# A minibinder against a BclB domain-containing protein

The target was a BclB domain-containing protein from Bacillota.

Target sequence: MATIAGGLVGTAGLVGFGSSASNVTVAGGLIDLTGTVLGPLLDFAFSVPRAGTITSIAATFSTTVGLTLPGTVVTITAQLYFAPATSNTFAPIPGAAVTLVPPLTGVVALGTISSGIISGLSIPVLPGDRLMMVFTATAAGTGTLLTTVVGYASAGVNIV

Starting binder sequence: SEIRFVKPDKELLEFLKERFDIEDFGVLVYKDTDANGNPYNAYIYLAKKDGKWYEVAERYVPA

All structures and effects on binding described here were predicted by computation, and none was measured.

## The binder's first helix and second strand

The first trial made the substitution Leu16Tyr in the binder's first helix. Of the two designs, the better predicted binder was the starting one, which remained the running best. Neither could be placed reliably on the target, so the cost of exchanging leucine for a larger, more polar aromatic side chain could not be traced to any contact.

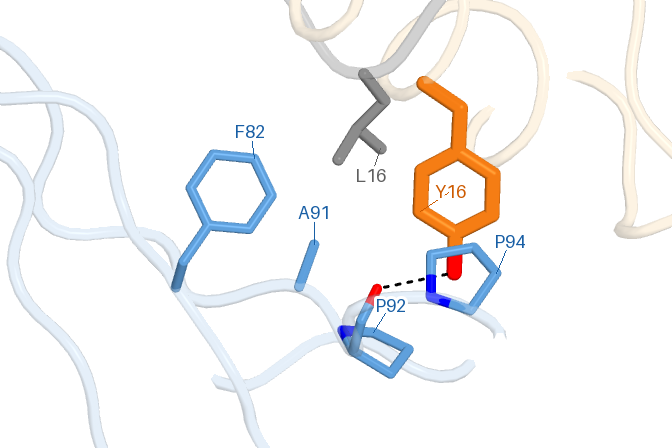
Binder substitution Leu16Tyr, with the old side chain in gray, the new one in orange, and target residues Phe82, Ala91, Pro92 and Pro94 in blue. Here and below, any dashes link polar atoms that lie close in one sampled model; the text counts only contacts that most of the models share.

With Phe25Gly, in the binder's second strand, predicted target engagement was reduced relative to the running best. The binding arrangement was again uncertain before and after. Glycine removes a large nonpolar surface and tends to destabilize strands, and either effect may have contributed.

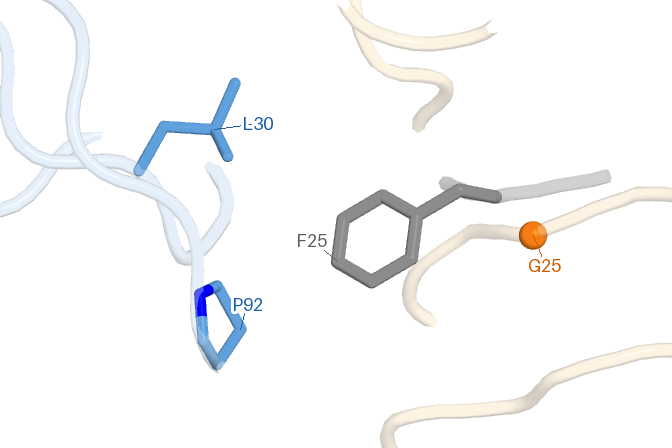
Binder substitution Phe25Gly, shown with target residues Leu30 and Pro92.

Following Phe25Lys at the same position, the modelled complex showed impaired binding, and the binder still had no well-defined position. A long, charged side chain had thus fallen short along with glycine, which suggested that the nonpolar ring was useful to either the fold or the interface.

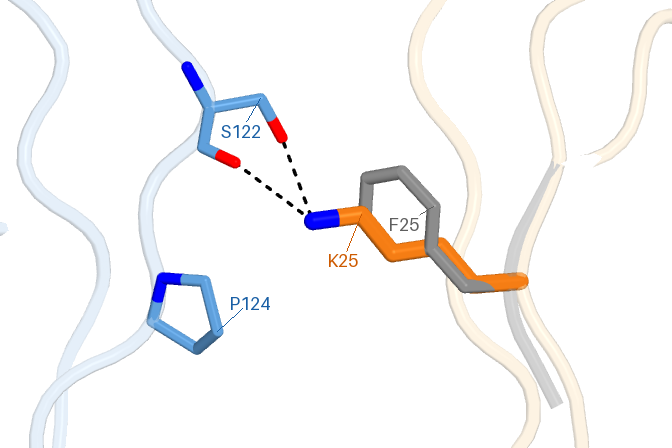
Phe25Lys, with the earlier binder superimposed on the variant's pose, beside target residues Ser122 and Pro124.

Asp34Glu, farther along the binder's second strand, made predicted binding weaker. The substitution kept the negative charge and extended its reach by one methylene group. Charge alone therefore seemed insufficient here, although there were no dependable contacts to show why length mattered.

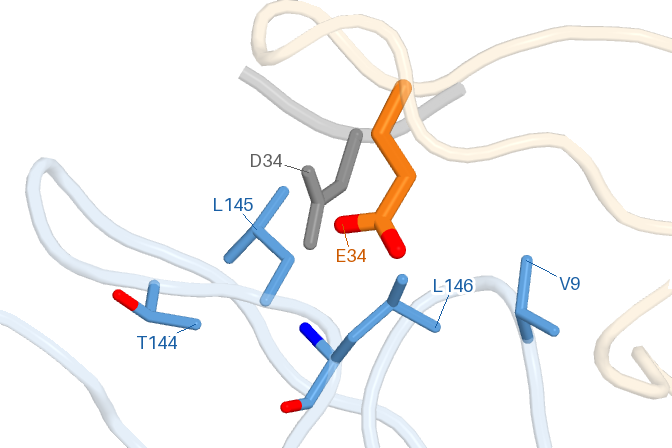
Binder substitution Asp34Glu, shown with target residues Val9, Thr144, Leu145 and Leu146.

The next trial examined Asp34Leu, and computed binding was diminished by it. Leucine branches as aspartate does, but its side chain cannot form hydrogen bonds. Together, the two replacements hinted at a preference for a short polar group, though neither gave a trustworthy view of the complex.

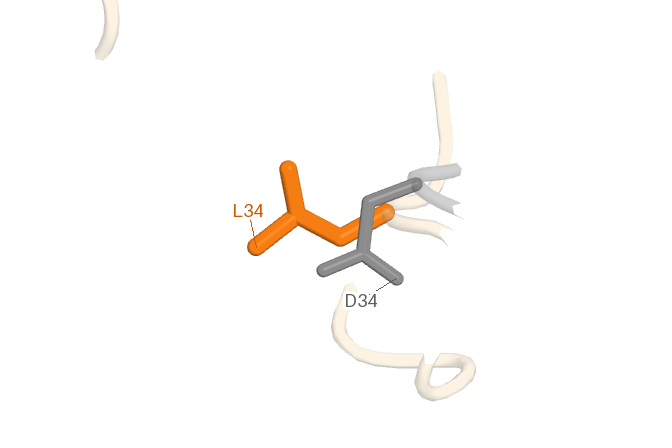
Asp34Leu, with the earlier binder superimposed on the variant's pose and no target residue near enough to be drawn.

## The binder's fourth strand

Between the running best and the Val61Phe variant, the prediction favored the running best. Valine's branched side chain suits a strand, and phenylalanine needs considerably more room. With the placement of both designs unresolved, however, the contacts offered no explanation.

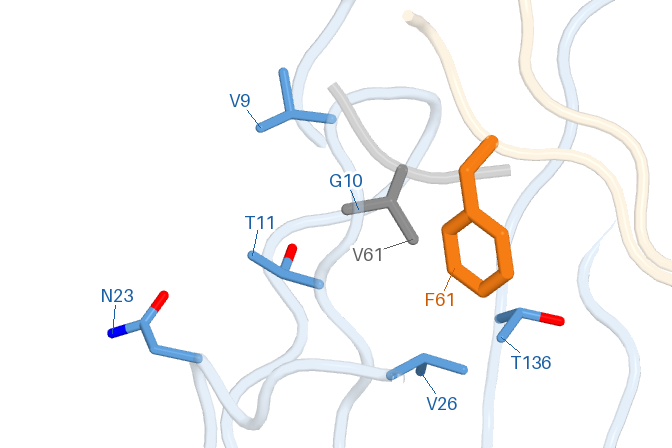
Binder substitution Val61Phe, shown with target residues Val9, Gly10, Thr11, Asn23, Val26 and Thr136.

Ala57Ile left predicted target engagement comparable to that of the running best. The variant did adopt a defined position, with its Ile57 resting against target Gln79 and Pro92. A more definite picture of the complex did not amount to a better design, and the starting sequence was retained.

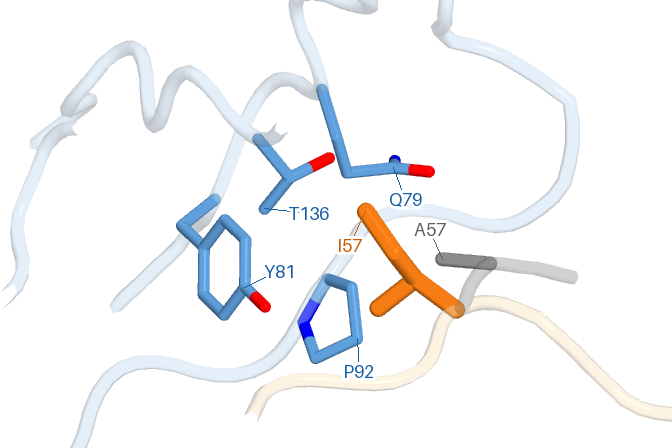
Binder substitution Ala57Ile, shown with target residues Gln79, Tyr81, Pro92 and Thr136.

## The target surface around Phe82 and Pro92

Following Phe15Ser, in the binder's first helix, the complex showed greatly improved predicted binding. Where the starting design had lacked a settled position, the variant docked with Ser15 against target Phe82 and Pro84. A phenylalanine might seem the natural partner for those nonpolar rings, but it needs room to fit. One plausible reading was that the smaller serine let the helix approach a surface from which the bulky ring had excluded it. The substitution was carried forward, and this variant became the running best.

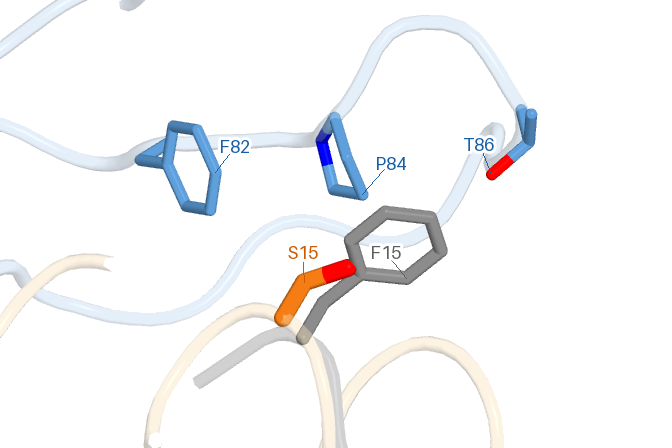
Binder substitution Phe15Ser, shown with target residues Phe82, Pro84 and Thr86.

Leu16Met, introduced beside the new serine, made no appreciable difference to predicted binding. Methionine lay against target Phe82 and Ala91, just as leucine had. Binder Leu12 gained contact with target Phe82, while binder Val6, Arg19 and Phe25 lost their contacts with target Gly28, Phe82 and Ala91, respectively. The patch appeared to accept either medium-sized nonpolar side chain, and leucine was kept.

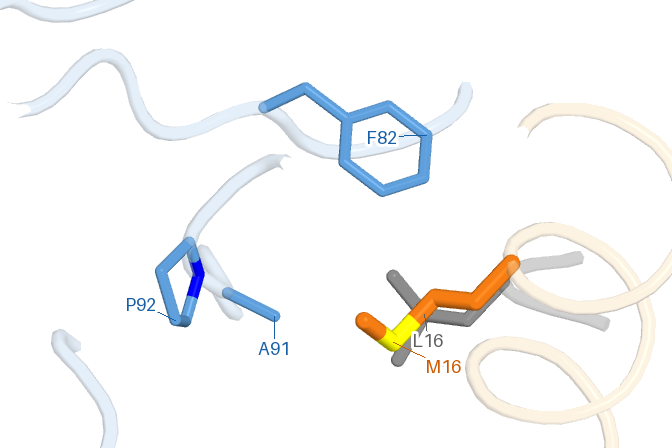
Binder substitution Leu16Met, shown with target residues Phe82, Ala91 and Pro92.

Ala57Ile was then examined in the design containing Ser15, and modelled binding was diminished by it. Isoleucine met the same target residues as alanine, Gln79 and Pro92, so its extra bulk brought no new partner. Elsewhere, binder Glu11 lost a hydrogen bond to target Thr86, and binder Tyr60 parted from target Thr138. The larger side chain may have nudged an already seated binder out of position, which would explain why it had cost nothing in the poorly placed starting design. Alanine stayed.

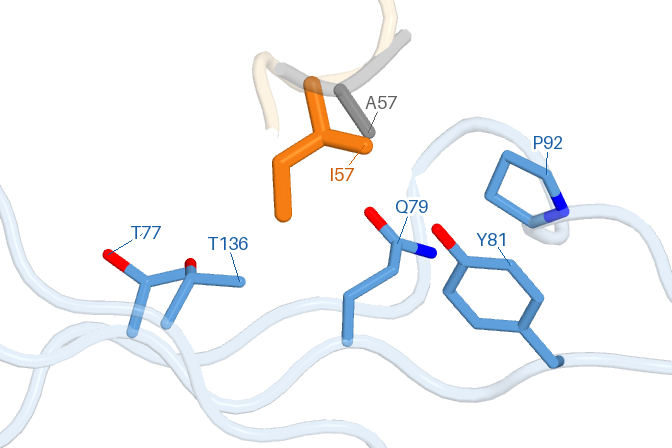
Binder substitution Ala57Ile, shown with target residues Thr77, Gln79, Tyr81, Pro92 and Thr136.

## The target loops at Thr86 and Thr144

Of the running best and the Glu11Lys variant, neither was predicted to be the better binder. Glu11, in the binder's first helix, had touched target Thr86 and formed a hydrogen bond with it. Lysine found no consistent partner, although binder Val27 gained contact with target Leu30. The hydrogen bond apparently contributed little, as often happens where water can compete for both partners. The substitution was not adopted.

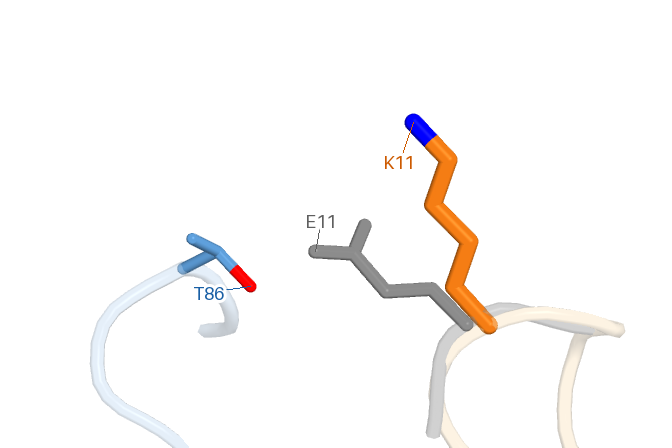
Binder substitution Glu11Lys, shown with target residue Thr86.

With Glu11Gln, computed target engagement was comparable to that of the running best. The neutral amide only grazed target Thr86, and the hydrogen bond was absent. Negative, positive and neutral side chains had now performed alike, suggesting that charge mattered little at this binder position. Glutamate was retained.

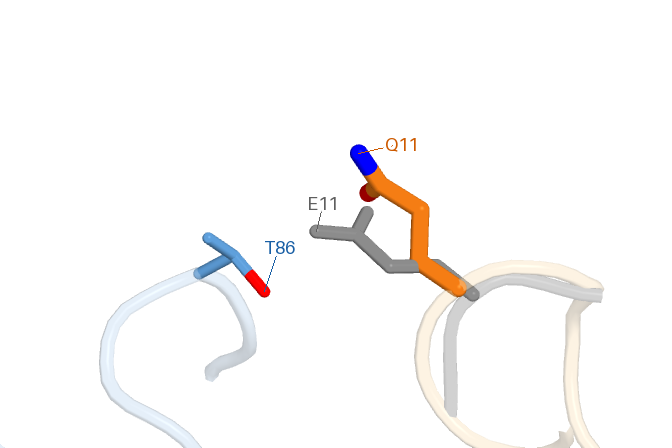
Binder substitution Glu11Gln, shown with target residue Thr86.

Following Asn36Thr, in the loop after the binder's second strand, predicted binding was essentially unchanged. Asparagine had made only marginal contact with target Thr144, and threonine made no lasting contact with the target. There seemed to have been little to lose in exchanging these small polar residues, and the running best stood.

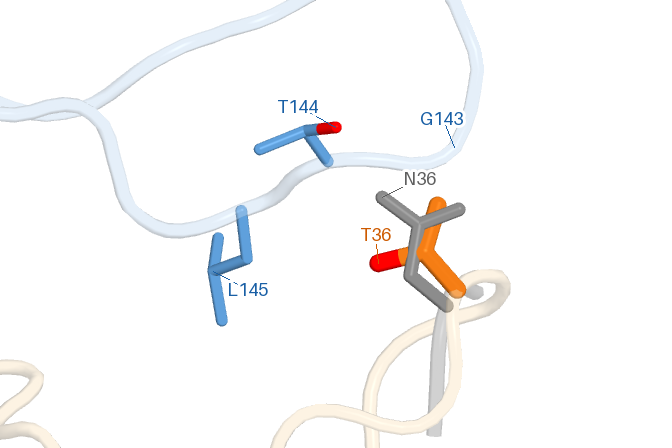
Binder substitution Asn36Thr, shown with target residues Gly143, Thr144 and Leu145.

## Nonpolar contacts along the binder's helix and sheet

Pro62Phe, at the end of the binder's fourth strand, weakened predicted binding. Proline had nestled against target Val9, Gly10 and Thr11, whereas phenylalanine held no steady contact. The compact proline ring may have fitted that stretch better, or its restraint on the backbone may have kept the end of the strand in place. Proline was kept.

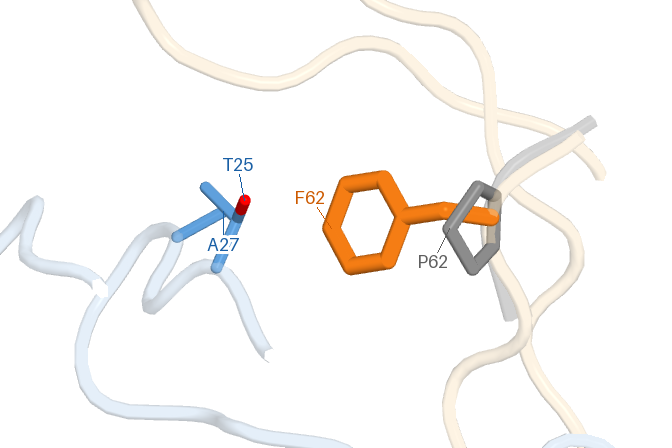
Pro62Phe, with the earlier binder superimposed on the variant's pose, beside target residues Thr25 and Ala27.

The next trial examined Leu12Trp in the binder's first helix, and expected binding was sharply diminished. Leucine had fitted against target Pro84 and Thr89, but with tryptophan the binder could no longer be positioned with confidence. The broad indole ring probably crowded the same target loop that binder Ser15 touched. This agreed with the inference from Phe15Ser that this part of the helix had little room for bulk. The variant was set aside.

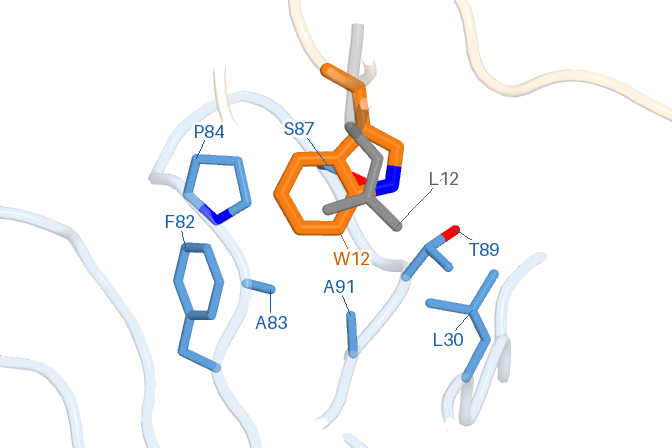
Binder substitution Leu12Trp, shown with target residues including Phe82, Pro84, Ser87 and Thr89.

Of the running best and the Phe25Trp variant, the better modelled binder was the running best. Tryptophan preserved phenylalanine's contacts with target Ala91 and Pro92 without adding any, and binder Tyr60 lost contact with target Thr138. The larger ring may have shifted the sheet. Glycine and lysine had also fared worse here in the starting design, so phenylalanine seemed to offer a suitable balance of size and nonpolar surface.

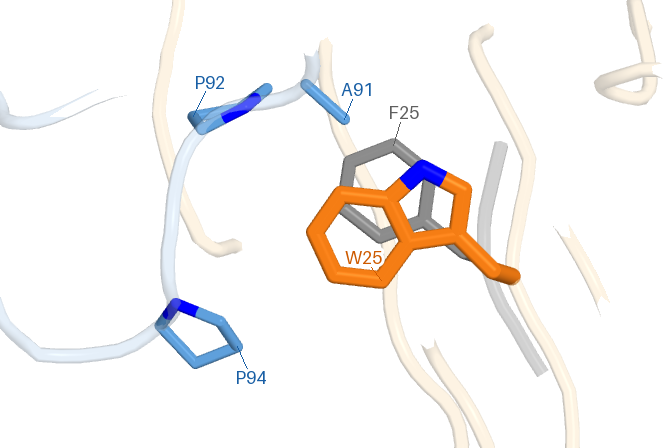
Binder substitution Phe25Trp, shown with target residues Ala91, Pro92 and Pro94.

## The target loop from Pro92 to Gly95

With Val56Tyr, in the binder's fourth strand, predicted target engagement was greatly improved relative to the running best. Valine had touched target Pro92 and Pro94. Tyrosine kept both contacts, reached Ile93 between them, and formed a hydrogen bond to the backbone of Pro92. Aromatic rings stack well against prolines, and a hydroxyl can satisfy an exposed backbone carbonyl, so tyrosine plausibly complemented both features of this loop.

The surrounding contacts shifted as well. Binder Phe20 exchanged target Ile123 for Pro92, binder Phe25 moved from target Ala91 and Pro92 to Leu30, and binder Asn36 gained contact with target Gly143. Some of the benefit may have come from this rearrangement. The variant, carrying both Ser15 and Tyr56, became the running best.

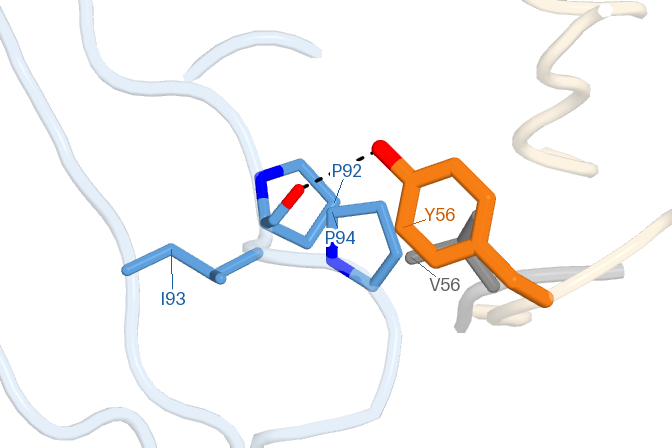
Binder substitution Val56Tyr, shown with target residues Pro92, Ile93 and Pro94.

Following Tyr56Glu, the modelled complex showed severely impaired binding. Glutamate still touched target Pro94 and formed a hydrogen bond to the backbone of target Gly95, but the interactions with Pro92 and Ile93 disappeared. Binder Phe20 and Phe25 returned to their former partners, and binder Asp34 lost its hydrogen bond to the backbone of target Leu145. A hydrogen bond from a flexible, charged residue was apparently no substitute for a ring covering this nonpolar loop. Tyrosine was retained.

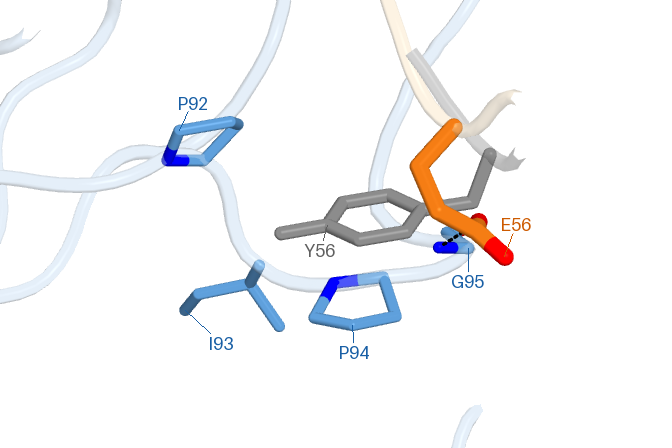
Binder substitution Tyr56Glu, shown with target residues Pro92, Ile93, Pro94 and Gly95.

## The interface as a whole

The best design overall combined Phe15Ser and Val56Tyr. It was predicted to bind far better than the starting design, with a confidently modelled interface.

Final binder sequence: SEIRFVKPDKELLESLKERFDIEDFGVLVYKDTDANGNPYNAYIYLAKKDGKWYEYAERYVPA

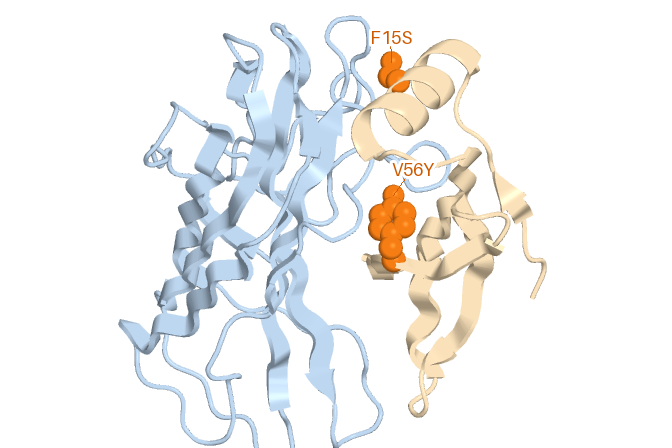
The whole final complex, with the target in pale blue, the binder in pale orange, and the side chains introduced by Phe15Ser and Val56Tyr as orange spheres.

The predictions favored a binder that fitted closely over the target's largely nonpolar surface from Phe82 to Pro94. The large gains came at two binder positions with different needs. Position 15 preferred a small serine beside target Pro84, while position 56 preferred a tyrosine that could cover target Pro92, Ile93 and Pro94 and hydrogen-bond to the backbone. Around them, the favored binder residues were leucine at 12, leucine or methionine at 16, phenylalanine at 25 and alanine at 57. Binder Phe20 added nonpolar contact, and binder Arg19 formed a salt bridge with target Asp129, though neither was varied.

Two other target loops completed the modelled site. Binder Tyr43 and Tyr45, also untested, lay against the loop around target Gly29. Binder Asp34, Ala35 and Asn36 hydrogen-bonded to the target's Thr142 to Leu145 segment, and binder Pro62 lay against target Leu146 in the final complex. Aspartate at 34 and proline at 62 were preferred to the alternatives tried, whereas positions 11 and 36 tolerated other polar residues when tested.

The predictions argued against large rings at binder positions 12, 15 and 62, extra bulk at 25 and 57, and the replacement of the aromatic residues at 25 and 56 with charged ones. They favored compact side chains where the surfaces appeared to meet closely, and a larger one where it could reach more of the target and pair with its backbone.